Side-chain swaps in a minibinder against a Bacillaceae NUDIX hydrolase

The target is a NUDIX hydrolase from Bacillaceae.

Target sequence: MTVTYVHWGQDKVKLHWNGETPLPPNSVVTSVHGFCFYQYKLLLVDLKKRGWDFPGGHLETGESPAACLAREVMEEGYVKGDSQFIGSLTVDHRENQNDRAYPEVGYQLFYHMKINEVLPFKARHESADRRFVDPAHMKMYYKGWNEVYQAILVAALKLEEKK

Starting binder sequence: SKEKEKEKLKKKIKKKFKKLKKKRGKGEKMEIISSILQMALDDEDEDAMELFLSYLKNSGLATDEEIEEFKELFDILVQ

Modelled complex:
Amino acid sequence: MTVTYVHWGQDKVKLHWNGETPLPPNSVVTSVHGFCFYQYKLLLVDLKKRGWDFPGGHLETGESPAACLAREVMEEGYVKGDSQFIGSLTVDHRENQNDRAYPEVGYQLFYHMKINEVLPFKARHESADRRFVDPAHMKMYYKGWNEVYQAILVAALKLEEKK
Amino acid sequence: SKEKEKEKLKKKIKKKFKKLKKKRGKGEKMEIISSILQMALDDEDEDAMELFLSYLKNSGLATDEEIEEFKELFDILVQ
């Protein structure tokens, strides 16, 4: 299991990659995110609030995590594909100030996607651009890359190999 | 120093792979295998080393002997 600390703005956040674990209850899932591969390149999207990031977002009411991933990758990256759950990341805010809207402990779910359709990109949603990057260069493209995200990437590549 | 010896070994592994890539062709599969090797060496990540060997084996781009040679070099690197 891989653990690190990050600073998201002024918040000190503990990240714990659980690896392959059971899906947590939806009530504690804060977001879903996709490691989406096209021709062995990894999709990043330039999000208005977060900059270059993996596609993803919050569950909508009544939405399954898999449906949320499909919606978010289409909305932000204009791609479709076959997805598979990788695992969960525990996001621990208990060392933060109490003025945040997030739960003290929440879960981000990470999915592998094999992209099979790349549609024309339109900068009309929360995403200004997309790019497909070499997985070896994530430190160059993704601000705040750390050993937790590295562990997720290795897990995603294992799934990509099986495809 | 041990750190200098590790860097020499990493260069040897990279050079060995460049020879393989030159002889066995190009394409997306060889490029992702190259990327995984870079990940494995940059962080000395044993999981990524295993992934490299798996990708290389399943690609058909290397002989079993060539794969074993990489494994032996990785074993020395992480001692």

Every structure and outcome described here was predicted by computation, and none was measured in a binding experiment.

1. The swap D45E ranked about the same as the starting design, which remained the parent. D45, in a binder loop, only grazed the target's Q150 and V154, and the longer glutamate made no consistent contact. Keeping the charge at such a peripheral position seemed to leave little to gain or lose.

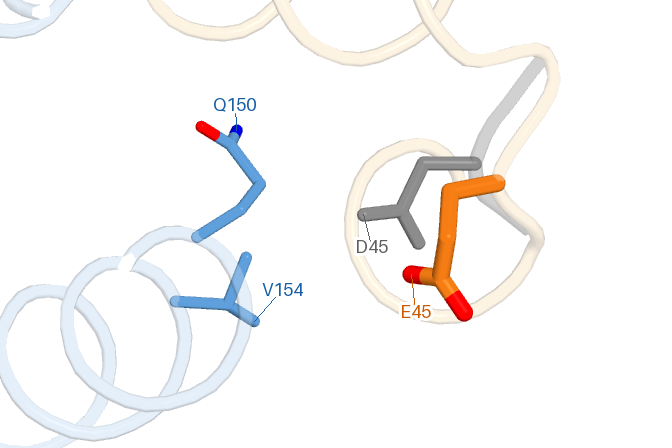
D45E near target Q150 and V154, with the old side chain in gray, the new one in orange and the target's residues in blue. The close-ups each come from a single predicted structure, whose polar contacts are dashed; a bond that most other predictions lack is treated as absent in the text.

2. I32M/S35P/L51I/N58R ranked far worse, and the candidate could not be placed reliably on the target. In the parent, I32 on the binder's second helix lay against target Y40, P135 and L157, while S35 hydrogen-bonded to target D134. On the third helix, L51 met target V154, L157 and K158, and N58 hydrogen-bonded to target E161. Proline is a plausible culprit because it removes a hydroxyl and strains a helix, but no swap was tested separately.

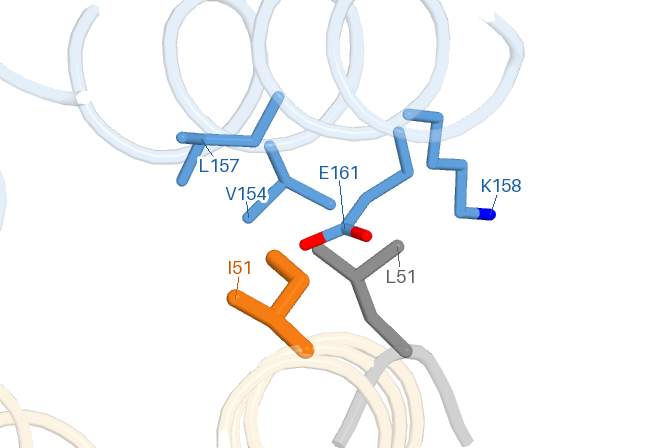
L51I beside target V154, L157, K158 and E161.

3. With E28L/D45H/S54K/Y55R, the modelled interface deteriorated sharply. At binder position 28, on the second helix, leucine kept glutamate's contact with target Y40 but lost Q39, while H45 stayed as marginal as the aspartate. On the third helix, K54 only brushed target E161, to which the serine had hydrogen-bonded. The binder's Y55 had lain along E161 and hydrogen-bonded to the backbone of both it and target L157; arginine kept the packing and the L157 bond alone. Adding positive charges near E161 thus coincided with lost hydrogen bonds, although the blame could not be divided.

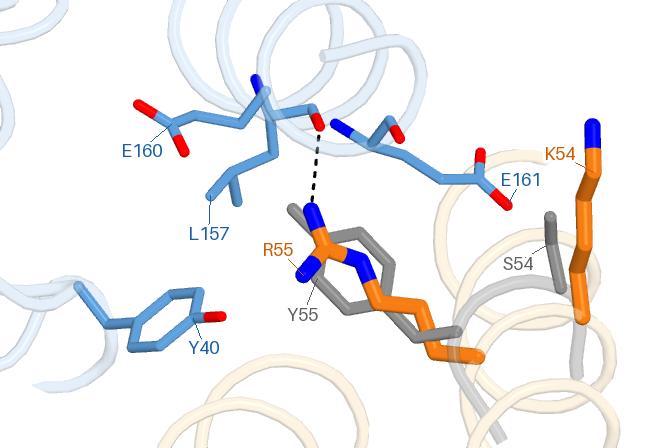
Y55R and S54K with target Y40, L157, E160 and E161.

4. I32V/S35Y/Y55H/N58H also ranked far worse, with no dependable binding mode. Valine shortened the binder's reach toward target Y40, P135 and L157, and tyrosine put a large ring where serine had bonded to target D134. The histidines replaced partners of target E161. Lost packing, crowding and altered hydrogen-bond geometry were all possible causes.

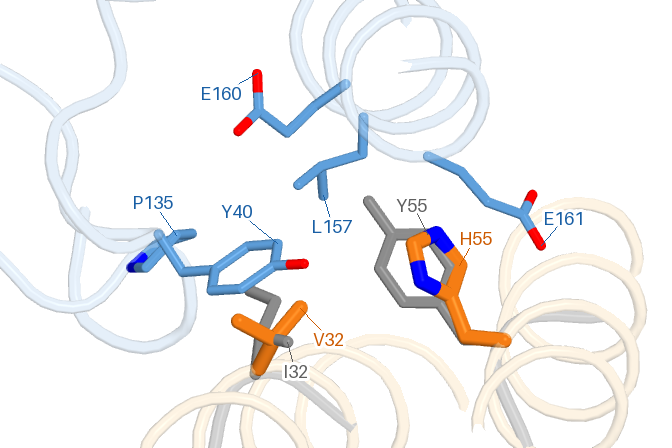
Y55H and I32V, laid onto the parent's pose, with target Y40, P135, L157, E160 and E161.

5. E28D/M39Y/L51F/S54Q was predicted to impair binding severely, and its position on the target was uncertain. The binder's M39, on the second helix, had rested against target A136, L153 and L157, with binder L51 covering the adjoining surface. Rigid rings at both positions may have been too bulky for this largely nonpolar patch. The candidate also shortened the side chain facing target Q39 and Y40 and lengthened one bonded to target E161, so that explanation remained tentative.

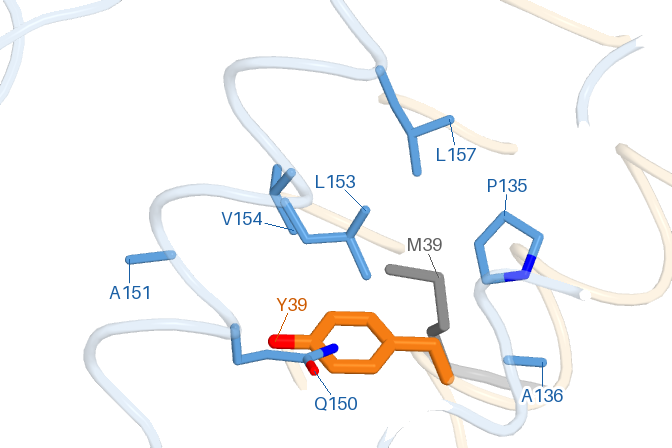
M39Y, laid onto the parent's pose, among target P135, A136, Q150, A151, L153, V154 and L157.

6. Y55N alone ranked far worse and left the binder without a credible pose. Asparagine can form hydrogen bonds, but it is much shorter than tyrosine. It probably could neither reach the target backbone at L157 nor cover E161 as the ring had, suggesting that reach and packing surface mattered here.

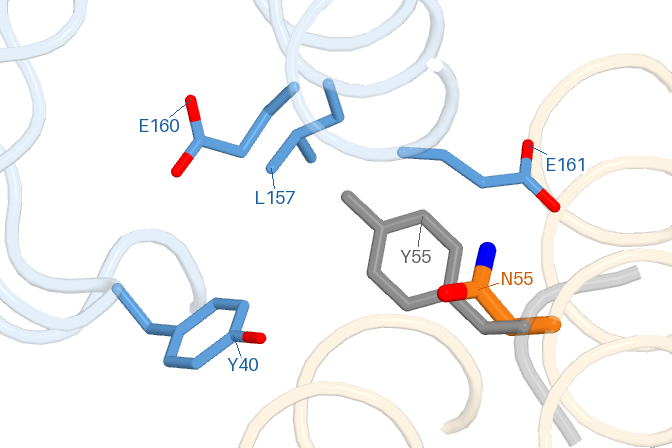
Y55N with target Y40, L157, E160 and E161.

7. The modelled interface deteriorated greatly with I32L/M39S/D43I/Y55F, and no reliable complex emerged. Serine removed most of the nonpolar side chain facing target A136, L153 and L157. Isoleucine could not reproduce the salt bridge from D43, on the binder's second helix, to target K139. Phenylalanine lacked the tyrosine hydroxyl, and leucine reshaped the surface facing target Y40. Their separate costs were unknown.

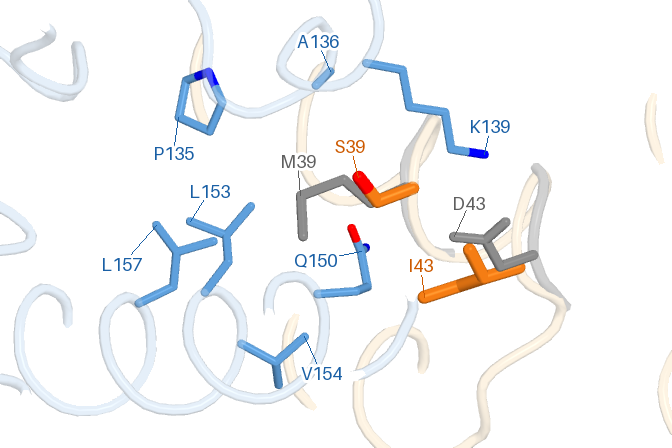
M39S and D43I, laid onto the parent's pose, with target P135, A136, K139, Q150, L153, V154 and L157.

8. K29V/D45I/Y55N/N58R ranked far worse, again without a trustworthy placement. The binder's K29, on the second helix, had only skimmed target Y40, and D45 was similarly marginal, whereas Y55 and N58 both engaged target E161. Since Y55N had been enough to unsettle the pose, this candidate showed little about the other swaps except that they did not rescue it.

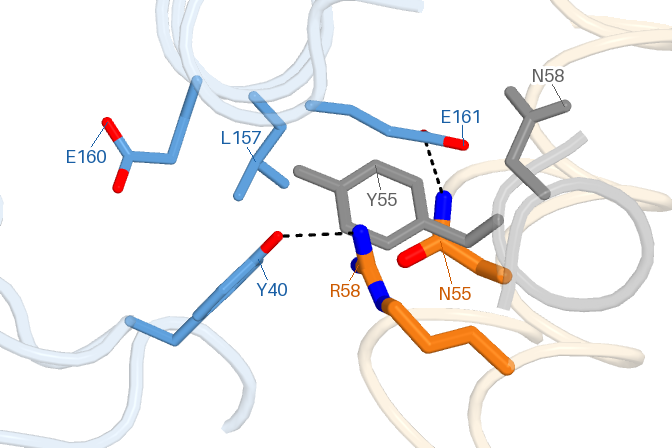
Y55N and N58R with target Y40, L157, E160 and E161.

9. Y55K was predicted to impair binding, though less drastically than Y55N. Lysine formed a salt bridge with target E161 and hydrogen-bonded to the target backbone at L157 and E160, and binder D45 gained a bond to target Q150. However, the tyrosine's packing against E161 disappeared, as did the contacts of binder E28 with target Q39, binder I32 with target P135, and binder S54 with E161. Lysine's length may have preserved the pose, but charge pairing apparently did not repay these losses.

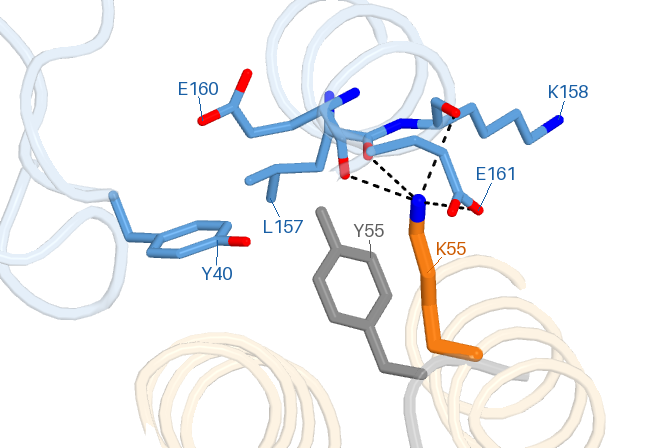
Y55K with target Y40, L157, K158, E160 and E161.

10. M39I ranked better and became the new parent. Where methionine had extended to target A136, L153 and L157, isoleucine sat against P135 and A136 in the target's loop. The binder's D45 also gained a hydrogen bond to target Q150. A compact, branched side chain may have fitted this loop more snugly, although the contacts alone did not explain why the trade was favorable.

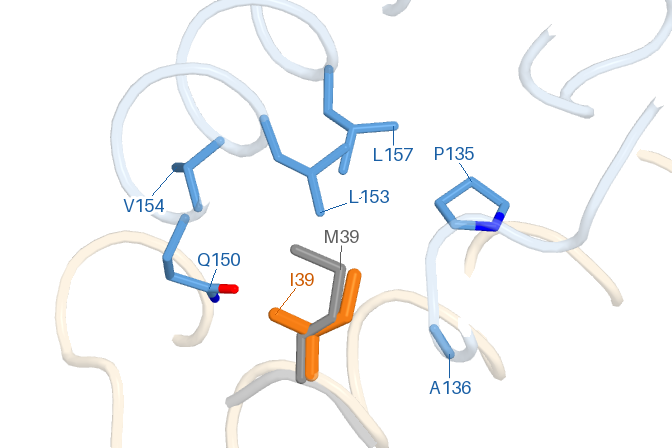
M39I among target P135, A136, Q150, L153, V154 and L157.

11. E28Y/Q38I/L51T/S54K ranked far worse than the new parent and had no well-defined pose. Threonine offered less nonpolar surface to target L157 and K158 than leucine had, and lysine displaced the serine bonded to target E161. On the binder's second helix, a ring replaced the glutamate beside target Q39 and Y40, and isoleucine replaced the glutamine resting on target A136. Any of these could have contributed.

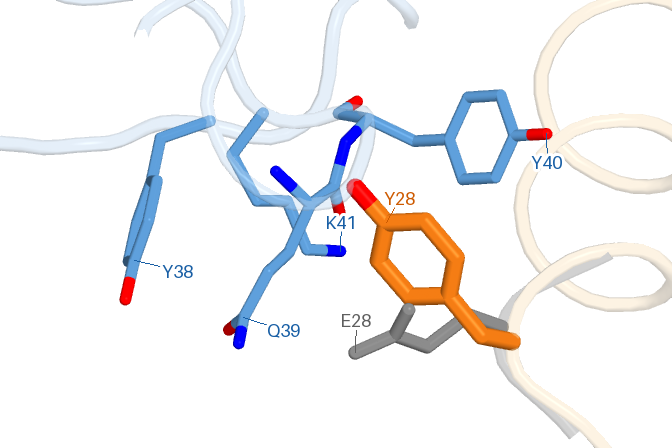
E28Y, laid onto the parent's pose, beside target Y38, Q39, Y40 and K41.

12. For E31Y/I39V/L51Q/N58G, predicted binding fell steeply, and the docking was unreliable. The binder's E31, on the second helix, had made no lasting target contact. Valine trimmed the side chain against target P135 and A136, glutamine brought a polar group toward target L157, and glycine removed a side chain bonded to target E161. Weakening the contacts of both helices at once was a likely cause.

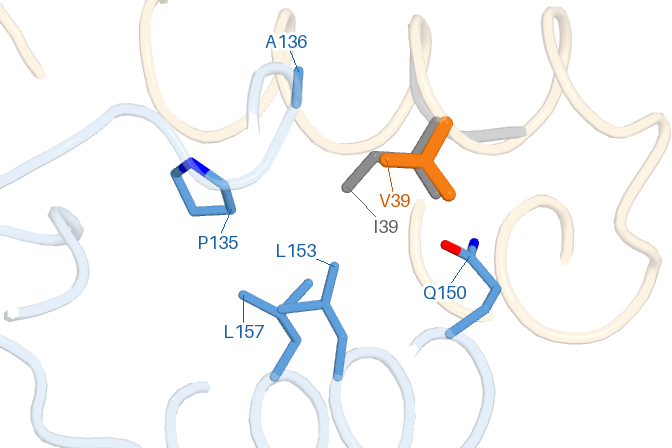
I39V, laid onto the parent's pose, with target P135, A136, Q150, L153 and L157.

13. The single swap S54R ranked far worse. Arginine lay against target E161 and formed a salt bridge with it, replacing serine's hydrogen bond. Meanwhile, the backbone of binder Y55 lost its bond to E161, and binder D45 lost its bond to target Q150. The larger side chain may have shifted the binder enough to outweigh the attractive charge pair.

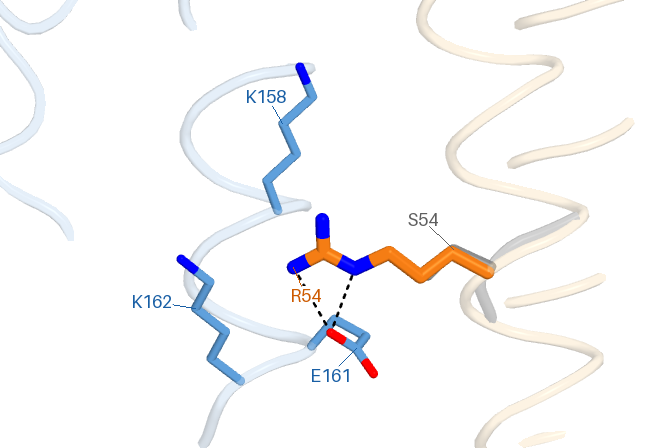
S54R with target K158, E161 and K162.

14. With K26E/I32F/D43N/Y55M, the modelled interface improved, and this candidate became the parent, carrying M39I forward too. Binder position 26, in a loop, had no stable target contact before or after. Isoleucine at position 32 had been touching target Y40 and P135; phenylalanine spanned Y40, L157 and E160. N43 exchanged the salt bridge to target K139 for a hydrogen bond and also leaned against target Q150. M55 retained the packing against target E161 without tyrosine's hydrogen bonds. Elsewhere, binder I36 reached target L157 and binder L51 reached E161, while binder S54 lost its bond to E161. Broader packing seemed to compensate for the lost polar contacts, but no individual swap could be credited.

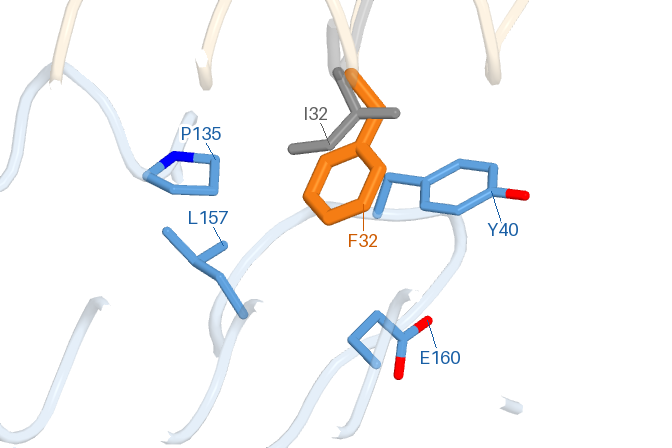
I32F with target Y40, P135, L157 and E160.

15. E28L left the ranking essentially unchanged, so the parent was retained. Leucine touched target Q39 and Y40 just as glutamate had. This contact probably relied on the carbon portion of the binder's side chain more than on its charge.

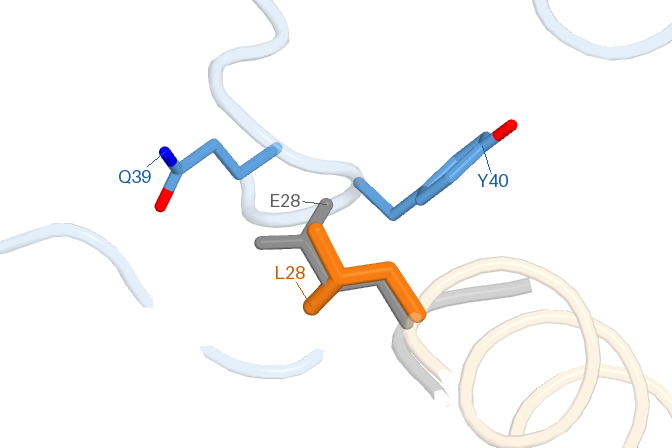
E28L beside target Q39 and Y40.

16. L51F ranked far worse and was not kept. Phenylalanine met the same target residues as leucine, namely L157, K158 and E161. The binder's K29 gained a salt bridge to E161, but its N58 lost a hydrogen bond there. These changes did not readily explain so large a drop; the ring may have fitted poorly against the target helix.

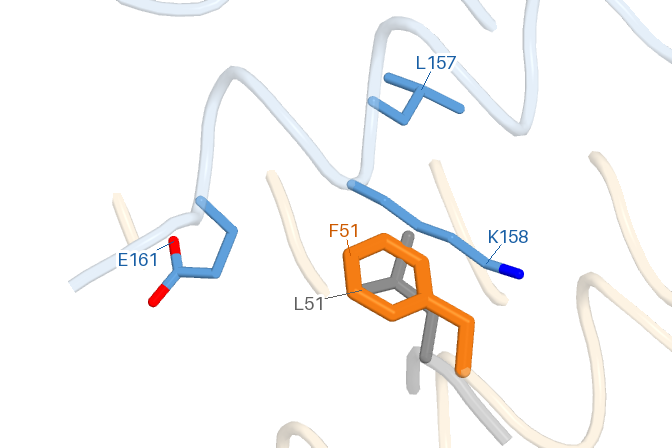
L51F against target L157, K158 and E161.

The best design was candidate 14, which carried K26E/I32F/M39I/D43N/Y55M, ranked better than the start and had a confidently predicted interface.

Final binder sequence: SKEKEKEKLKKKIKKKFKKLKKKRGEGEKMEFISSILQIALDNEDEDAMELFLSMLKNSGLATDEEIEEFKELFDILVQ

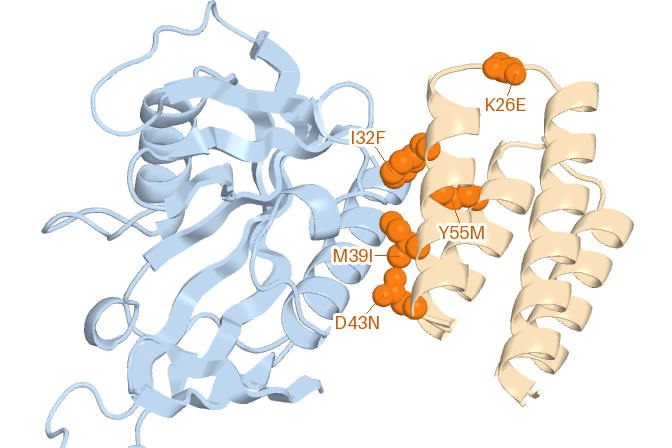
The whole final complex, with the target in pale blue, the binder in pale orange and the side chains that differ from the start as orange spheres.

The predictions favored close-fitting nonpolar side chains around target L157 and the neighboring loops. On the binder, these were F32 across target Y40, L157 and E160, I36 against L157, I39 against P135 and A136, and L51 along L157, K158 and E161. Position 55 appeared to need a side chain long enough to lie against target E161, as tyrosine and methionine did. Support for F32, N43 and M55 came only from their combination with each other and K26E.

Around that core, the favored design used small polar binder residues: S35 for target D134, N43 for K139, D45 for Q150 and N58 for E161. Binder Q38 rested on target A136. Most of these were never varied alone, while position 28 tolerated glutamate or leucine and position 45 tolerated either acidic residue in the starting design. The clearest changes to avoid were phenylalanine at 51, asparagine or lysine at 55, and arginine at 54. Each candidate that gained a salt bridge to target E161 ranked worse, so the predictions favored preserving the fit around that residue over pairing its charge.